Interviewer: The target is a barstar (barnase inhibitor) domain-containing protein from Streptosporangiaceae.

Target sequence: MRGWPVLSRGMFERGPLTAYEEMLRAVTPHRVDGTAVTTSAEAMTAIAEALSFPERFGHNLDALYDCLTDLSWLPPGEHVLVWSEPSVLSGADRPAYDAIRTVLSDAVSDGTPQEAFLSVLLLTD

Starting nanobody: QVQLQESGGGLVQAGGSLRLSCAASGSSISRYALGWYRQAPGKEREFVAGILRFGNTYYADSVKGRFTISRDNAKNTVYLQMNSLKPEDTAVYYCAVSLNLRIAFTYDREEAYNYWGQGTQVTVSS

Predicted complex (target, then binder):
């Protein structure tokens, strides 16, 4: 499978960058450089910066979910969060990684494709 | 479609403790925010505590440090542990659930909550 679904909902994918290069040219990518991300707080800050979260963002998992399912400050359409080196966080703080991954997965599943909506790509390298 | 039933209220001396329970039925509450509100005679109903879908908790300043909200999704139940009770805590306590999945910025507003319990009386004597 090389393409992104067009009309149903966002995708949560995991794989090497080379498998997704063509798709990423067709969408709006938002990058998290995970090499310096070792804590829950750092991960939430990186995600917030990548997706231009509003200043009201409270830096907790529930606020993260709210923003990820809103995205009204972004243009309509698919917004792909591309997280490189997620193993840095999972190695440094597995519970934080698992919790954030769950919020991301739920936000992708709960998104509304008629507006701005989230897809997630976790790079395996 | 969600029914809420509070229990655990009663009469307690100042400095004492009570644990309120709120059993939900009709639907699982695991995806929803839950709150406790209270209303003393002659006063408006006020926010006491909330617990959101991913575990973040909030407390009114007047109860912070003394009250703890928690939930047990397997029992479809939310709790309010109330310690160091004061006469000012005397009120009818209400459990409420919000079906709004995005509630992190409105958790303390009554209009965000869709279903309410009937309330349980807590009376704290001096």
């Amino acid at each position: 499978m090389r393409g992104w679904p067009v009309l149903s909902r966002g995708m949560f994918e995991r794989g090497p960058l080379t498998a997704y290069e063509e798709m990423l040219r067709a969408v709006t990518p938002h990058r998290v450089d995970g090499t310096a991300v070792t804590t829950s707080a750092e991960a939430m800050t990186a995600i917030a910066e990548a997706l231009s979260f509003p200043e009201r963002f409270g830096h907790n998992l529930d606020a993260l979910y709210d923003c990820l399912t809103d995205l009204s400050w972004l243009p309509p359409g698919e917004h792909v969060l591309v997280w490189s080196e997620p193993s840095v966080l999972s190695g440094a703080d597995r519970p934080a990684y698992d919790a954030i991954r769950t919020v991301l997965s739920d936000a992708v599943s709960d998104g509304t494709p008629q507006e701005a909506f989230l897809s997630v790509l976790l790079l395996t390298d | 479609q969600v029914q809420l039933q509070e229990s655990g209220g009663g009469l307690v001396q100042a400095g004492g403790s009570l644990r309120l329970s709120c059993a939900a039925s009709g639907s699982s509450i695991s995806r929803y925010a839950l709150g406790w509100y209270r209303q003393a005679p002659g006063k408006e109903r006020e926010f006491v505590a909330g617990i959101l879908r991913f575990g973040n908790t909030y407390y009114a300043d007047s109860v912070k440090g003394r009250f703890t909200i928690s939930r047990d999704n397997a029992k479809n139940t939310v709790y309010l542990q109330m310690n160091s009770l004061k006469p000012e805590d005397t009120a009818v306590y209400y459990c409420a659930v919000s079906l709004n999945l995005r509630i992190a910025f409105t958790y303390d507003r009554e209009e965000a909550y869709n279903y309410w319990g009937q309330g349980t009386q807590v009376t704290v004597s001096s």

All structures and binding outcomes here are computed predictions, not measurements.

Numbering sequentially along each chain, what does changing the binder's phenylalanine 54 to tyrosine do?

Designer: Computed binding goes up, making this variant the incumbent. The CDR2 ring still rests against target Leu61, Asp62, Tyr65, Val103 and Asp106. Its new hydroxyl allows a hydrogen bond to Asp106, which probably explains the gain.

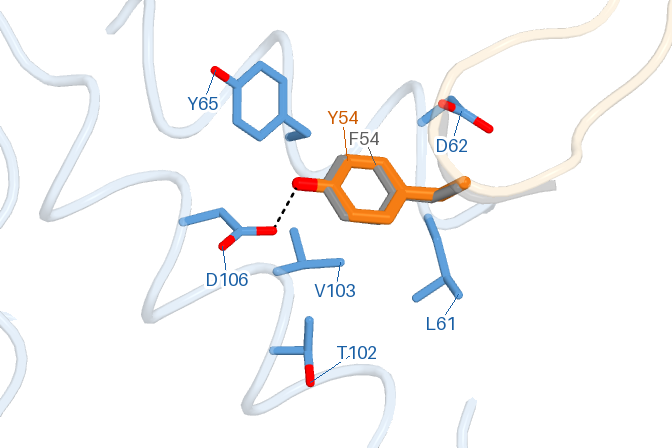
Phenylalanine 54 to tyrosine, old side chain gray and new orange, with target residues including Tyr65 and Asp106 in blue. These views use one predicted model apiece and draw its polar contacts as dashes; the description keeps to bonds found in a majority of the models.

Interviewer: What about arginine 31 to leucine, tyrosine 54 to arginine and arginine 102 to glycine?

Designer: Predicted binding is far weaker, with no reliable placement of the nanobody. The edits remove the ring and the arginines that paired with target Asp110 and Asp70, so any could be responsible.

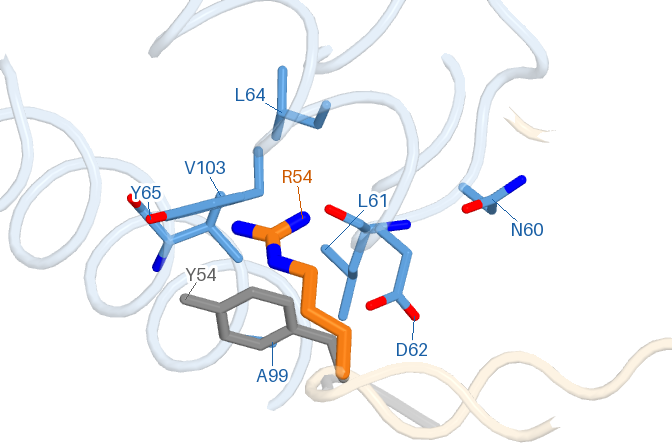
Tyrosine 54 to arginine, overlaid on the earlier pose near target Leu61, Tyr65 and Val103.

Interviewer: And tyrosine 54 to phenylalanine with aspartate 108 to proline?

Designer: Computed binding goes down sharply. The hydrogen bond to target Asp106 disappears. Binder position 108 has no lasting target contact either way, though proline might add to the loss by constraining CDR3.

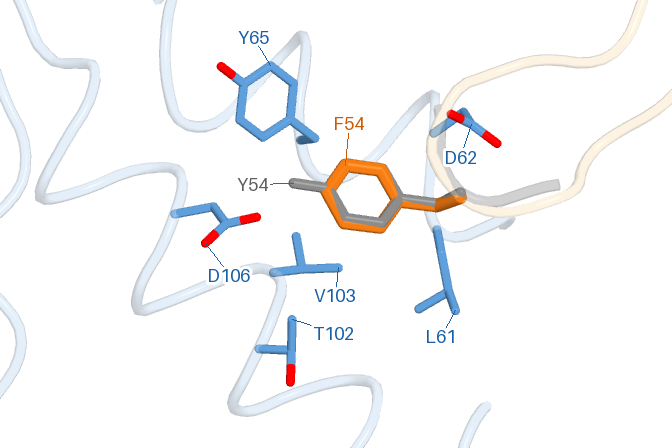
Tyrosine 54 to phenylalanine beside target Tyr65, Val103 and Asp106.

Interviewer: How do glycine 55 to methionine, arginine 102 to asparagine and phenylalanine 105 to tryptophan fare?

Designer: They are predicted to impair binding. Methionine loses glycine's backbone hydrogen bond to target Asp62, asparagine trades the salt bridge with target Asp70 for a hydrogen bond to Thr69, and tryptophan only grazes target Arg56.

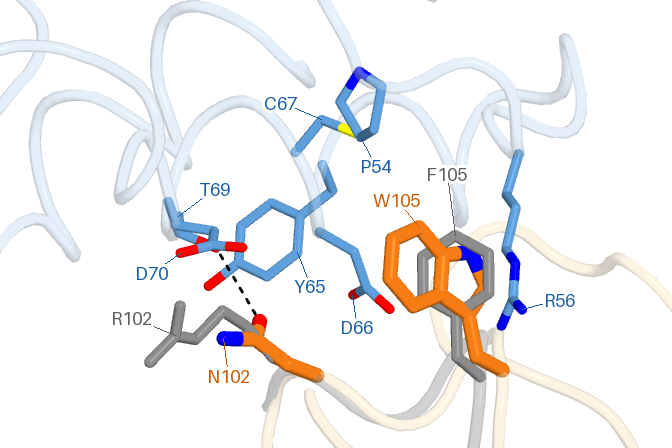
Arginine 102 to asparagine and phenylalanine 105 to tryptophan near target Arg56, Thr69 and Asp70.

Interviewer: What happens with phenylalanine 105 to proline and arginine 109 to lysine?

Designer: Predicted binding is weaker. The ring that lay against target Arg56 is gone, and binder Tyr54 and Ala104 lose some packing. Neither residue at 109 engages the target steadily, so the missing ring is the likelier cause.

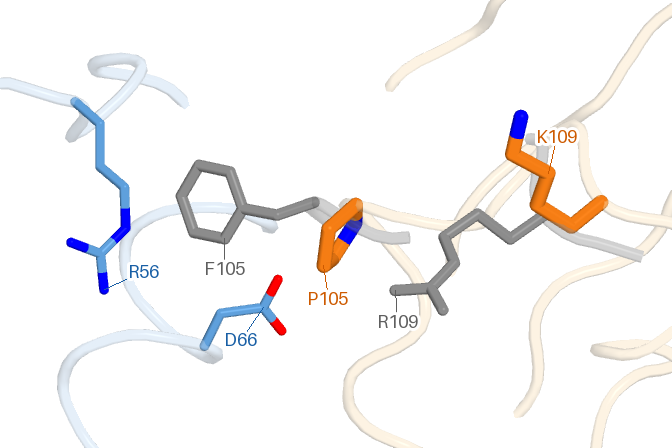
Phenylalanine 105 to proline and arginine 109 to lysine, with target Arg56 and Asp66.

Interviewer: And leucine 101 to arginine alone?

Designer: Computed binding goes down steeply. This CDR3 residue leaves target Tyr65 and hydrogen bonds to the backbone of Asp110. Target Asp106 switches its salt bridge from binder Arg53 to Arg31, while binder Tyr54 and Arg102 lose some packing. Even on an acidic surface, extra positive charge can apparently unsettle its neighbours.

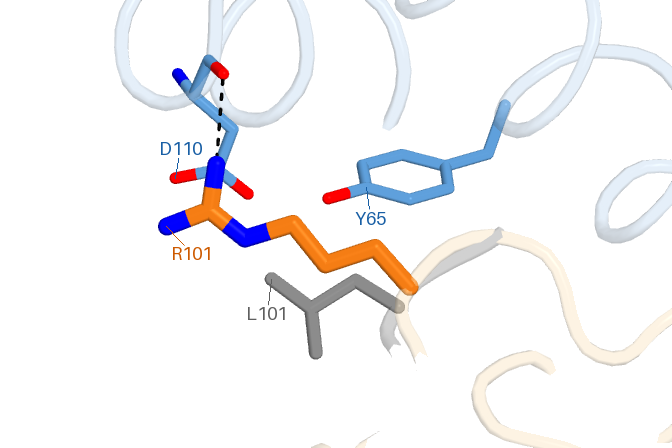
Leucine 101 to arginine with target Tyr65 and Asp110.

Interviewer: What of leucine 52 to glutamate, tyrosine 58 to leucine and leucine 101 to isoleucine?

Designer: The combination is predicted to impair binding. Glutamate sits close to target Asp62, which probably repels it. Isoleucine only brushes target Tyr65, position 58 loses a faint contact with target Asn60, and binder Arg102 packs less.

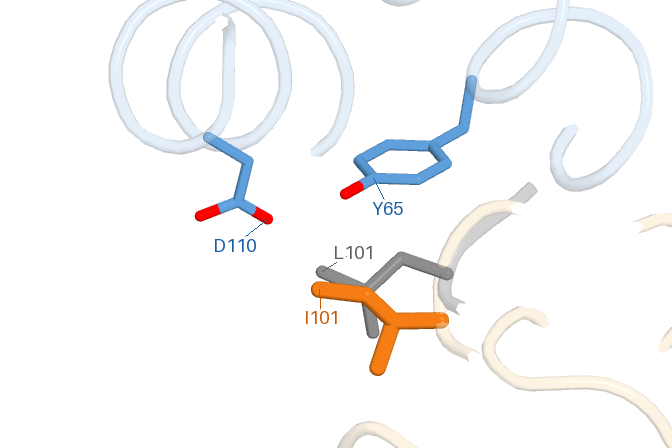
Leucine 101 to isoleucine with target Tyr65 and Asp110.

Interviewer: How about tyrosine 54 to glutamine with leucine 101 to aspartate?

Designer: Predicted binding is much weaker, and no dependable pose emerges. Both original side chains lay against target Tyr65, so polar replacements plausibly give up useful hydrophobic contact.

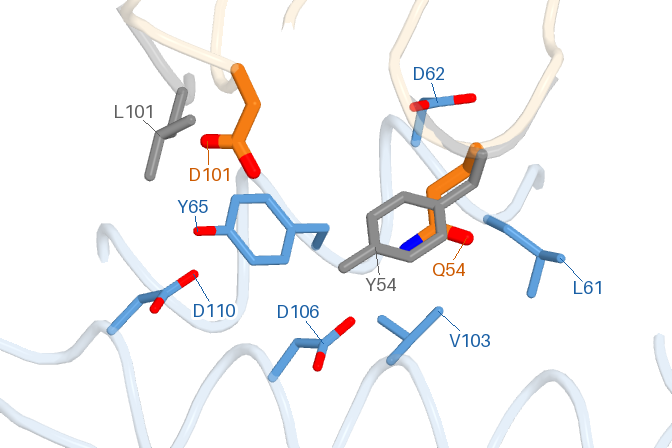
Tyrosine 54 to glutamine and leucine 101 to aspartate, overlaid on the earlier pose near target Tyr65, Asp106 and Asp110.

Interviewer: And arginine 53 to histidine with glycine 55 to leucine?

Designer: Computed binding goes down, despite some new CDR3 contacts. Histidine, shorter and mostly neutral, loses the salt bridges to target Asp106 and Asp110 and the hydrogen bond to Tyr65. Leucine, like methionine earlier, loses the backbone bond from position 55 to target Asp62.

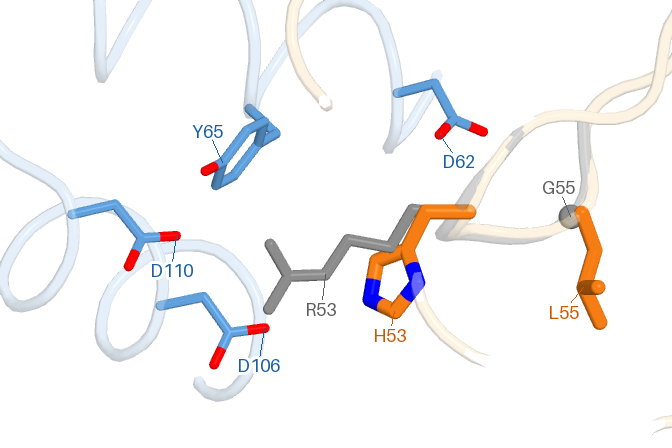
Arginine 53 to histidine and glycine 55 to leucine near target Asp62, Tyr65, Asp106 and Asp110.

Interviewer: What comes of tyrosine 54 to asparagine and tyrosine 58 to threonine?

Designer: They are predicted to impair binding severely, leaving the pose uncertain. Binder Tyr58 hardly reached the target, so losing the broadly packed ring at 54 probably matters more.

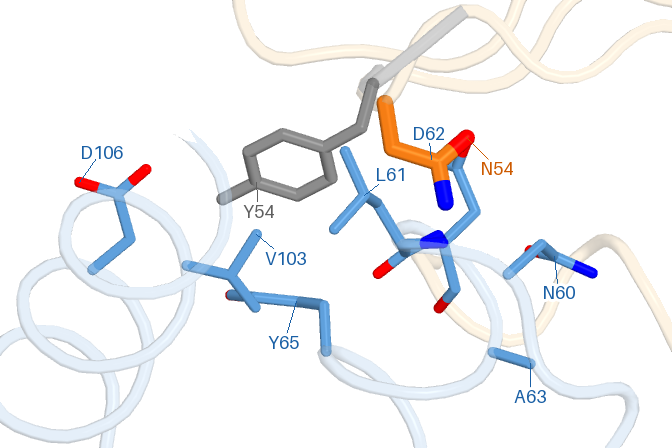
Tyrosine 54 to asparagine, overlaid on the earlier pose near target Asp62, Tyr65 and Val103.

Interviewer: And alanine 104 to arginine?

Designer: Predicted binding is weaker. Arginine gains a salt bridge to target Asp66 but approaches the target's positive Arg56, and binder Ile103 loses its backbone hydrogen bond to Asp66. The bulk and repulsion seem to outweigh the new pairing.

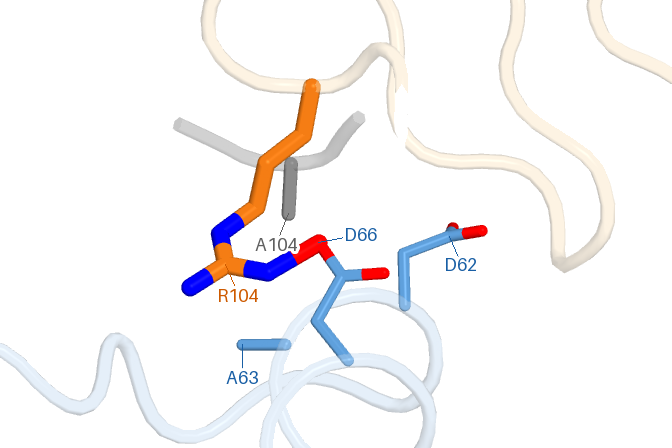
Alanine 104 to arginine beside target Asp62, Ala63 and Asp66.

Interviewer: What about alanine 104 to aspartate with phenylalanine 105 to glutamine?

Designer: Computed binding goes down. Aspartate puts negative charge beside target Asp66, glutamine loses touch with target Arg56, and binder Arg53 loses its salt bridges. Neither charge appears to suit position 104, although here the two edits cannot be separated.

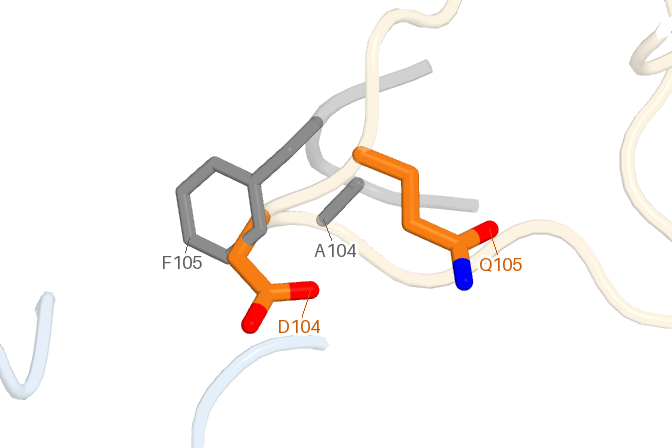
Alanine 104 to aspartate and phenylalanine 105 to glutamine, with the old binder overlaid on the new pose.

Interviewer: How do asparagine 56 to tyrosine and tyrosine 58 to histidine fare?

Designer: Predicted binding is stronger, and both edits join the incumbent. Binder Tyr56 keeps asparagine's contacts with target Asn60 and Asp62, while His58 makes no stable target contact. The larger ring at 56 may cover more surface, but the contacts do not explain the gain.

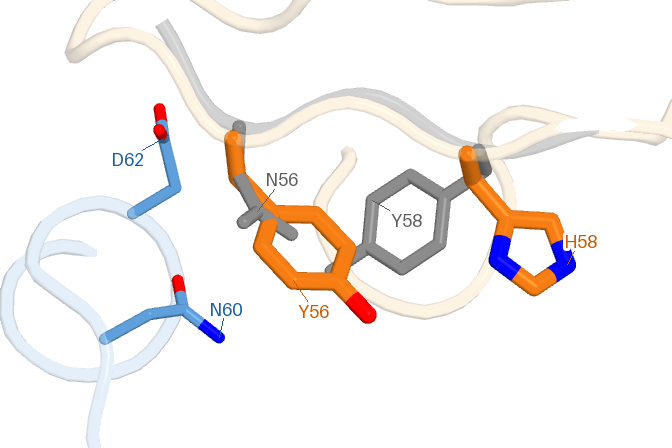
Asparagine 56 to tyrosine and tyrosine 58 to histidine, with target Asn60 and Asp62.

Interviewer: And leucine 52 to methionine, tyrosine 54 to serine and tyrosine 56 to histidine?

Designer: Computed binding goes down a long way, and the pose shifts. Serine bonds to target Asp66, leaving the patch that tyrosine covered. Methionine also moves to Asp66, histidine bonds to target Asn60, and binder Arg31 and Arg53 lose salt bridges. This fits the idea that the ring at 54 anchors CDR2.

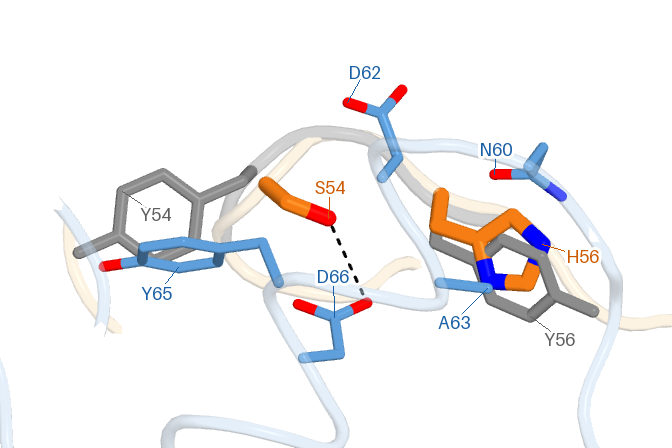
Tyrosine 54 to serine and tyrosine 56 to histidine near target Asn60, Asp62 and Asp66, with the old binder overlaid on the new pose.

Interviewer: What of leucine 52 to glycine, isoleucine 103 to threonine and arginine 109 to glutamate?

Designer: Together they are predicted to improve binding, and this variant becomes the incumbent. Glycine only skims target Asp62, threonine keeps the backbone hydrogen bond to target Asp66, and glutamate has no regular partner on the target. No new contact accounts for the gain, and no single edit can be credited.

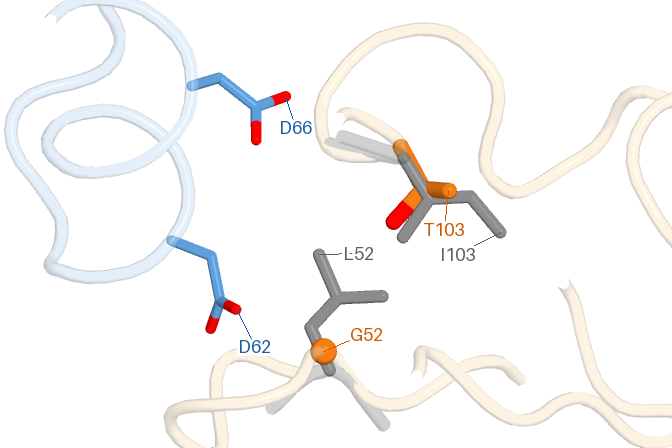
Isoleucine 103 to threonine and leucine 52 to glycine near target Asp62 and Asp66.

Interviewer: And arginine 102 to histidine with phenylalanine 105 to tryptophan?

Designer: Predicted binding is weaker. Histidine hydrogen bonds to target Thr69 and the backbone of Asp66 but no longer packs against Asp66, while tryptophan still meets target Arg56. Losing positive charge near these acids may matter, although the incumbent's Arg102 already lacks its earlier salt bridge.

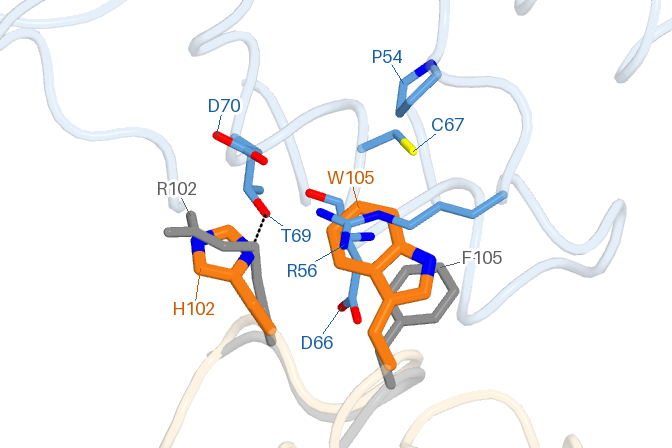
Arginine 102 to histidine and phenylalanine 105 to tryptophan near target Arg56, Asp66, Thr69 and Asp70.

Interviewer: Which design comes out best overall?

Designer: The incumbent, with far stronger predicted binding than the start. Its changed residues are Gly52, Tyr54, Tyr56, His58, Thr103 and Glu109.

Final sequence: QVQLQESGGGLVQAGGSLRLSCAASGSSISRYALGWYRQAPGKEREFVAGIGRYGYTHYADSVKGRFTISRDNAKNTVYLQMNSLKPEDTAVYYCAVSLNLRTAFTYDEEEAYNYWGQGTQVTVSS

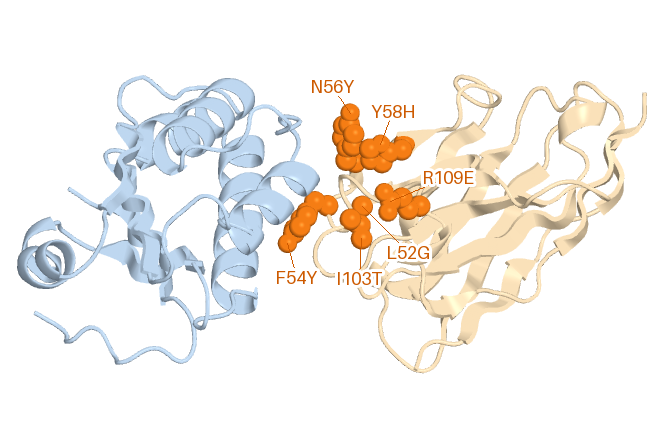
The whole final complex, target pale blue and binder pale orange, with side chains that differ from the start as orange spheres.

Interviewer: So what does this target want from a binder?

Designer: The predictions favor an aromatic ring at binder position 54, preferably tyrosine, covering target Leu61, Tyr65 and Val103 and bonding to Asp106. They favor binder arginines at 31 and 53 facing the acidic patch of target Asp106 and Asp110, and another at 102 along target Asp66, Thr69 and Asp70. The binder's backbone holds target Asp62 through positions 53 to 56, and Asp66 through 103 and 104.

Around these, the favored binder has glycine at 55, tyrosine at 56, leucine at 101, a small alanine at 104 and phenylalanine at 105 against target Arg56, though most of that evidence comes from combined edits. The predictions argue against nonaromatic residues at 54, bulk at 55, charge at 101 or 104, and acidic side chains beside target Asp62 or Asp66.